User: The target is a plasmid stabilization protein from Coriobacteriales, possibly just one domain of it: MAYAVELTEYAESFLLDNVTSERVLERIERSVEMLAEYPEAGPSYNPDYAAARPPFPCRYLPLSDTPFTLYYLTDDEAQLVTVFDIEWTAGDPRARFTFV

The starting minibinder has 94 residues: SLYEELVEILRELIEVSESPRRRRRFAHALEKLEEVGPERGGPRFRRFVAKSIRRVIDSAPREEQSSRSYRELRERLDAIERVLEKMVEEEERQ

This is the structural model for those sequences.
């Protein structure tokens, strides 16, 4: 049974600011669909990574053939995936989670 | 055109919305839509913009969502989304 997937305002704004390519948008959409089916596809983010500590336990998914990584939560009771940040995969880790 | 209709919807939403925060979110979407312009944007980008607009509309207080202005603009947006969904589906078949 597929989970619902939502983007936060911050993640949405990142896409507006940084992504206009139809190919990249298609890949992001495919990855979001995959997360709906497989919410555990992304590995758990290391909570002790000093350069960029997440505000809460989360998972991440580097998007193949794009320069971006999704950061997301799962809620099994609500059957919901929430993408709360998107960042450049090769970018400065200190850009992560700056919405807090 | 779909581009011109999205631009007009966004301008009207900026004009009628009561919340400065919602006005800024619409203005941000409009700025990005215009930066890409009528020639470069594809149907997935325009669909993404349209869905972003819908999310902001849905965040408004119930009474504002029920206003004639918001209802009419939402209806125009729904029509655009339907066309864009068909365009994306057609591209996926090719």
């Amino acid at each position: 049974m597929a989970y619902a997937v939502e983007l936060t305002e911050y993640a949405e704004s990142f896409l507006l600011d940084n992504v206009t390519s139809e190919r990249v948008l298609e890949r992001i959409e495919r990855s979001v669909e995959m997360l709906a089916e497989y919410p555990e596809a992304g590995p758990s983010y290391n909570p002790d990574y000093a350069a960029a500590r997440p505000p809460f336990p989360c998972r991440y998914l580097p998007l193949s053939d794009t320069p971006f990584t999704l950061y997301y939560l799962t809620d099994d009771e609500a059957q919901l995936v929430t993408v709360f940040d998107i960042e450049w995969t090769a970018g400065d880790p200190r850009a992560r989670f700056t919405f807090v | 055109s779909l581009y011109e209709e999205l631009v007009e919807i966004l301008r009207e939403l900026i004009e009628v919305s009561e919340s400065p925060r919602r006005r800024r979110r619409f203005a941000h979407a409009l700025e990005k839509l215009e930066e890409v312009g009528p020639e470069r944007g594809g149907p997935r980008f325009r669909r993404f913009v349209a869905k972003s607009i819908r999310r902001v509309i849905d965040s408004a207080p119930r009474e504002e969502q029920s206003s004639r202005s918001y209802r009419e603009l939402r209806e125009r947006l729904d029509a655009i989304e339907r066309v864009l969904e068909k365009m994306v589906e057609e591209e996926e078949r090719q």

Where do they meet?

Reply: The site is a largely helical patch where the target's acidic E9, E12, D17, E22, E26 and E29 surround its L15, L16, V19, T20 and L25. The binder faces it mainly with helices 2 and 3 and the loop between them. All structures and binding effects here are computed, not measured.

User: The first variant is R44L/E91S. Binder R44 lies against target E22, L25 and E26 and forms a salt bridge with E29, while binder E91 sits near the like-charged target E22. Describe the predicted binding consequence or two.

Reply: Steep decline. L44 keeps the packing and a backbone hydrogen bond to target E22, but cannot pair with E29. S91 leaves the interface. Losing a positive charge in this acidic corner may outweigh any relief from repulsion.

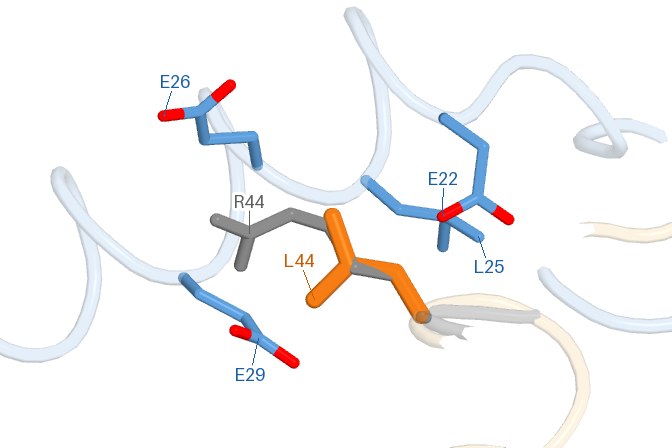
R44L beside target E22, L25, E26 and E29, with the old side chain gray, the new one orange and target residues blue. Throughout, dashed lines are the polar contacts of just the one model drawn; the discussion ignores those that don't recur across predictions.

User: Binder K32 rests on target L16 and pairs with D17, and binder S52 hydrogen-bonds to target E12. Does K32A/S52E weaken the predicted interaction?

Reply: Yes, severely, and the binder can no longer be placed reliably. Alanine lacks lysine's reach and charge, and glutamate would face the acidic target E12, so either could be responsible.

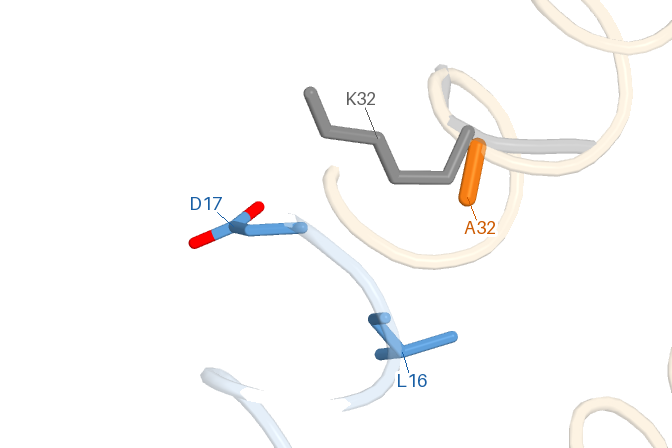
K32A, overlaid on the working design's pose, with target L16 and D17.

User: Binder R44 and R47 form salt bridges with target E29, R55 with target E12, and E92 with target R30. How would binding shift with R44H/R47A/R55H/E92D?

Reply: It would likely weaken greatly. H44 and H55 hydrogen-bond to target E22 and E12 respectively, A47 loses contact, and D92 sits near the acidic target E26. Mostly neutral histidines are probably poor substitutes for arginine here.

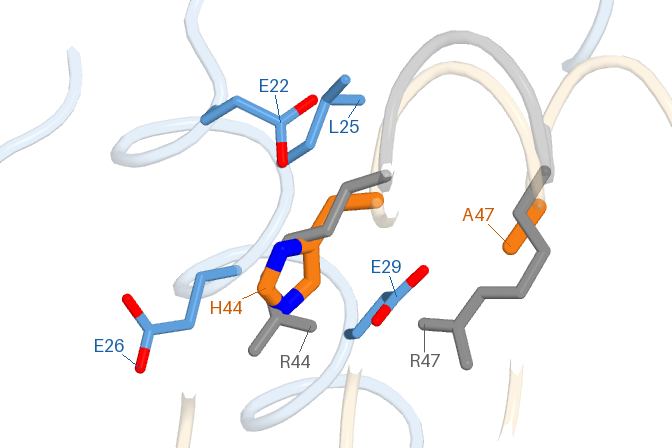
R44H and R47A with target E22, L25, E26 and E29.

User: Binder R25 pairs with target E9 and E12, R44 with target E29, F45 lies on target T20 and L25, and V49 grazes target L16. Tell me whether R25K/R44H/F45K/V49R affects binding.

Reply: It seems to: predicted binding is far weaker, with no dependable docking position. Putting charges at 45 and 49, beside the target's leucines, is a plausible cause, though the replacements cannot be separated.

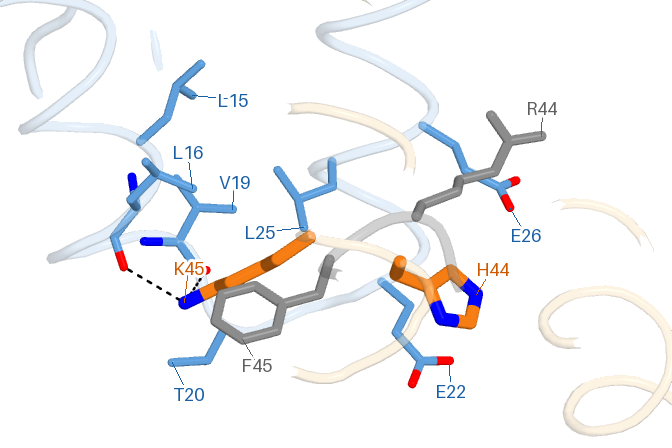
R44H and F45K with target L15, L16, V19, T20, E22, L25 and E26.

User: F45N/S52N alters the binder's ring on target T20 and L25 and its serine at target E12. In brief, what is the predicted consequence?

Reply: Sharp decline. The binding arrangement becomes uncertain. Asparagine is small and polar, so at 45 it probably leaves nonpolar target surface uncovered, although N52 may also contribute.

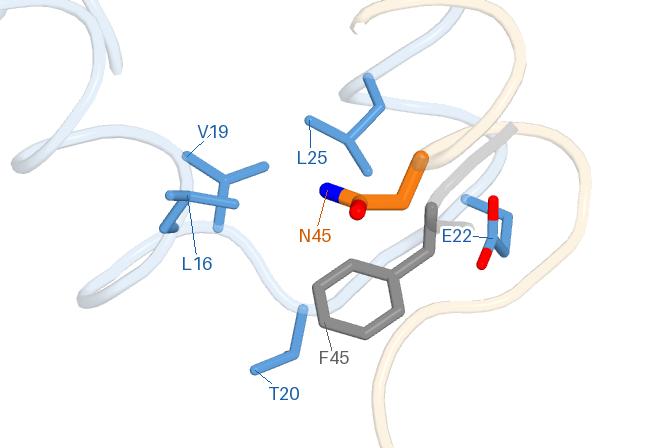
F45N with target L16, V19, T20, E22 and L25.

User: Binder K32 contacts target L16 and D17, G42's backbone bonds to target E22, S52 to target E12, and E92 pairs with target R30. Does K32P/G42D/S52T/E92I weaken the interaction?

Reply: Yes, heavily in the prediction, which settles on no trustworthy complex. Proline could disrupt helix 2, and aspartate at 42 could repel target E22.

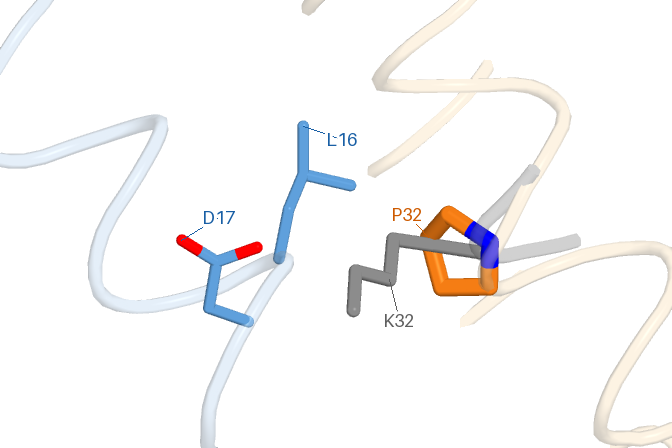
K32P, overlaid on the working design's pose, with target L16 and D17.

User: Binder R44 and F45 both offer backbone hydrogen bonds to target E22 and lie against target L25. How would binding shift with R44K/F45S?

Reply: It would likely weaken greatly, and the binder's placement is unresolved. Lysine preserves the charge, so suspicion falls on the missing ring, though arginine's broader hydrogen bonding may matter too.

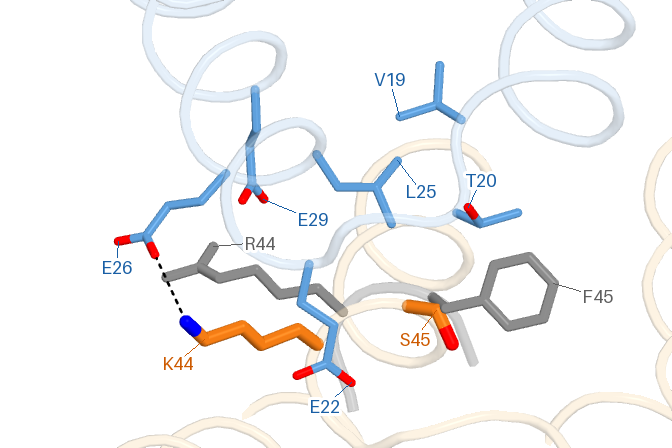
R44K and F45S with target V19, T20, E22, L25, E26 and E29.

User: Binder S52 hydrogen-bonds to target E12, while R62, in helix 4, has no lasting target contact. Tell me whether S52V/R62P affects binding.

Reply: It seems to: predicted binding improves, and this becomes the working design. V52 gives up the hydrogen bond but nestles against target E12 and L16, plausibly extending the nonpolar contact. P62 stays off the target, though an indirect contribution is possible.

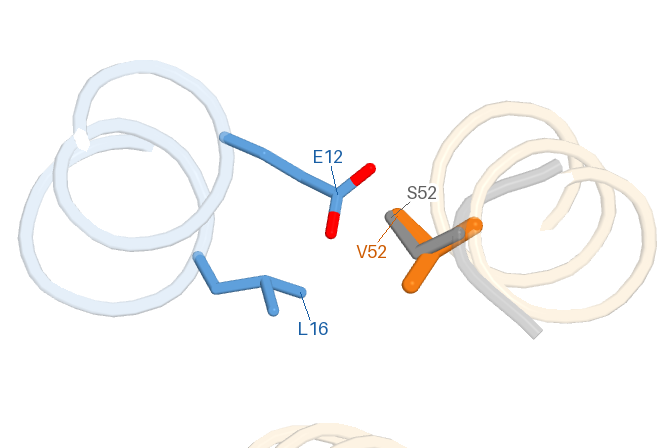
S52V with target E12 and L16.

User: Now binder R25 pairs with target E9 and E12, A29 skims target L16, F48 covers target L15 and L16, and R55 bonds to target E12 and the L7 backbone. Sum up the predicted consequence of R25K/A29I/F48L/R55T.

Reply: Improvement, so these replacements join the working design. K25 keeps the salt bridge to target E9, I29 presses on L16, L48 still covers L15 and L16, and T55 touches E9 and hydrogen-bonds to E12. Binder F45 now reaches target L16 and K51 pairs with target E12, while H28 leaves L16 and K32 loses its salt bridge. A closer fit around L16 may explain the gain, but no replacement earns the credit alone.

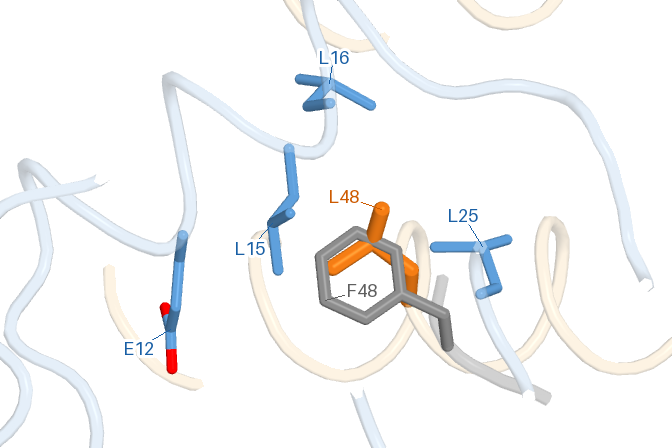
F48L with target E12, L15, L16 and L25.

User: Binder T55 touches target E9 and E12, and E92 now lies near the like-charged target E29. Does T55Y/E92K weaken the interaction?

Reply: No, predicted binding is essentially unaffected, and the working design stays. Y55 spreads over target T8, E9 and E12 and bonds to the L7 backbone, while K92 pairs with target E29 and E33. Binder R44 loses a salt bridge to target E26 and K51 loses packing against E12, so gains and losses may cancel.

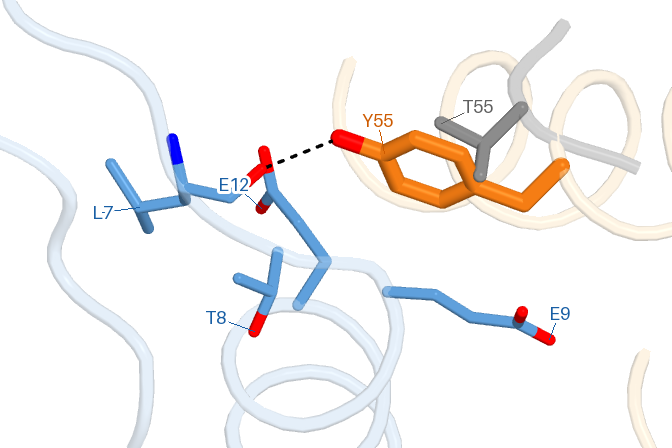
T55Y with target L7, T8, E9 and E12.

User: Binder K51 leans on and pairs with target E12, while E75 has no stable target contact. How would binding shift with K51R/E75R?

Reply: It would probably not shift, so neither replacement is kept. R51 only brushes target E12, and R75 remains off the interface. That suggests the salt bridge from 51 is dispensable.

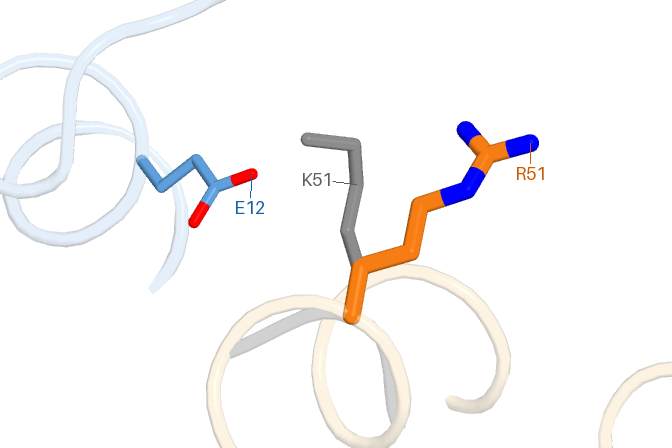
K51R with target E12.

User: Binder K25 pairs with target E9, I29 rests on target L16, G41 has no regular contact, and V56 grazes target E9. Tell me whether K25R/I29L/G41K/V56A affects binding.

Reply: It seems to: predicted binding drops steeply. R25 and L29 keep those partners, and K41 and A56 stay clear of the target. Despite added salt bridges elsewhere, binder K32 slips off target L16, F45 off T20 and K51 partly off E12, hinting that fit matters more than extra charge pairs.

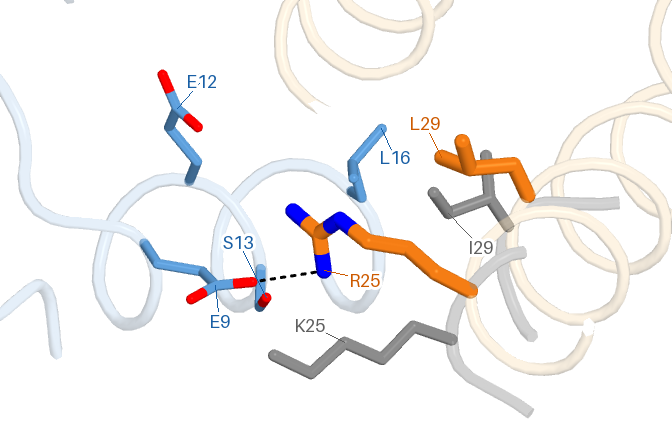
K25R and I29L with target E9, E12, S13 and L16.

User: Binder K32 touches target L16 and D17, R44 pairs with target E22, E26 and E29, R47 with E29, and K51 with E12. Briefly, what is predicted for K32L/R44F/R47M/K51R?

Reply: Severe decline, with no credible bound arrangement. K51R appeared tolerable earlier, so the likelier cause is removing the positive charges at 32, 44 and 47, which face acidic target residues.

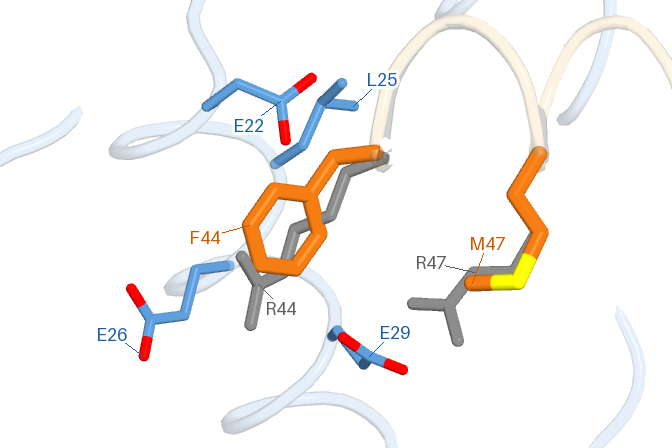
R44F and R47M, overlaid on the working design's pose, with target E22, L25, E26 and E29.

User: Binder I29 sits on target L16, and P43, at the start of helix 3, just reaches target E22. Does I29L/P43I weaken the interaction?

Reply: Yes, predicted binding falls a long way. The new residues make much the same contacts, though binder V52 leaves target L16. That hardly explains so large a drop. Leucine's different branching, or losing proline's rigidity, might alter the fit.

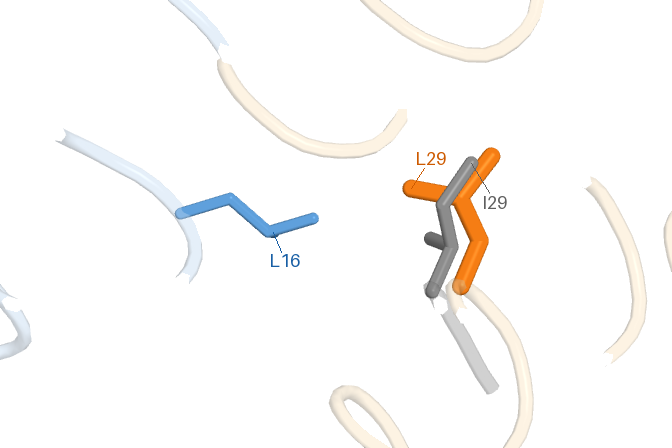
I29L with target L16.

User: Binder G42 hydrogen-bonds through its backbone to target E22, which P43 lightly touches. How would binding shift with G42A/P43L?

Reply: It would likely weaken. The backbone bond to target E22 passes from A42 to L43, and binder E92 approaches the acidic target E26. Glycine and proline may shape this turn in a way the replacements cannot.

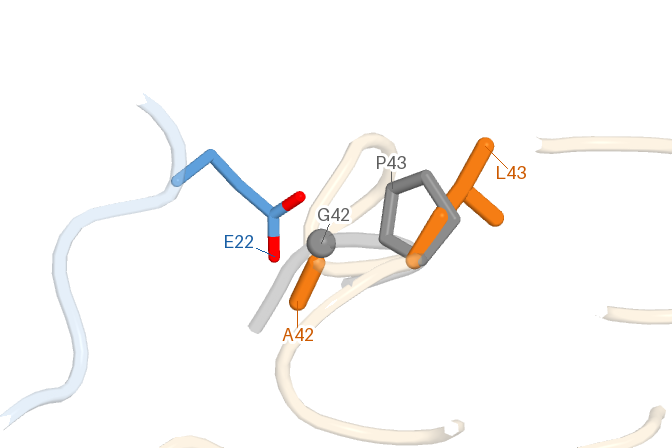
G42A and P43L with target E22.

User: I29L/G42K changes the binder's isoleucine on target L16 and its glycine at target E22. Tell me whether it affects binding.

Reply: It seems to: predicted binding is much weaker. L29 still meets target L16, but K42 bonds to the target T20 backbone instead of E22. Binder K25 swaps target E9 for S13, and T55 loses its bond to E12, suggesting a shifted interface. Every variant containing I29L fares badly, though it never appears alone.

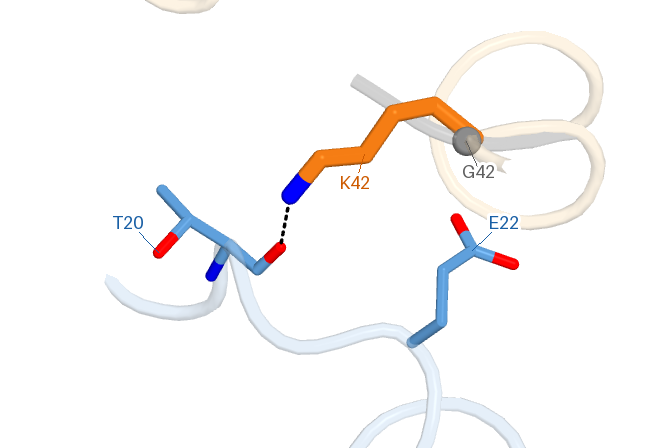
G42K with target T20 and E22.

User: Binder R40 skims target T20, and L48 covers target L15 and L16. Give the predicted consequence of R40H/L48F.

Reply: Decline. H40 loses contact. F48 adds target E12 to its partners, but binder F45 moves from target L16 to L25, and K51 and V52 stop nestling against E12. The larger ring may crowd its neighbors, although R40H could share the blame.

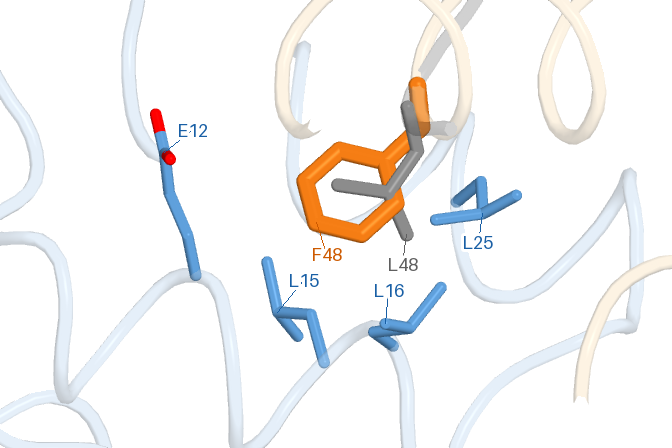
L48F with target E12, L15, L16 and L25.

User: Which design comes out best overall?

Reply: The one carrying R25K/A29I/F48L/S52V/R55T/R62P, which is predicted to bind far better than the start, with a confidently modelled interface: SLYEELVEILRELIEVSESPRRRRKFAHILEKLEEVGPERGGPRFRRLVAKVIRTVIDSAPPEEQSSRSYRELRERLDAIERVLEKMVEEEERQ

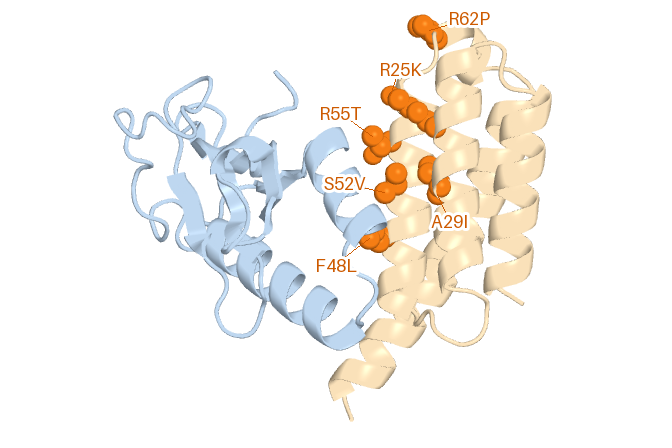
The final complex, with the target pale blue, the binder pale orange and side chains that differ from the start as orange spheres.

User: What does this target want from a binder?

Reply: The predictions favor a snug nonpolar cluster around target L15, L16 and T20, made of binder I29, V36, F45, L48 and V52 plus the stem of K32. Position 45 seems to need a large hydrophobic side chain, while the best design uses aliphatic ones at 29, 48 and 52.

Around that cluster, they favor positive residues facing the acids: R44 and R47 at the target's E22, E26 and E29, and K25 at its E9. Binder H28 and T55 hydrogen-bond to target D17 and E12, and the G42–P43 turn appears to aim the backbone at target E22. Positions 51, 55 and 92 look more forgiving.

The predictions disfavor variants that replace K32 or R44, put polar residues at 45 or leucine at 29, or alter that turn. Since these replacements always come with others, each individual preference remains an inference.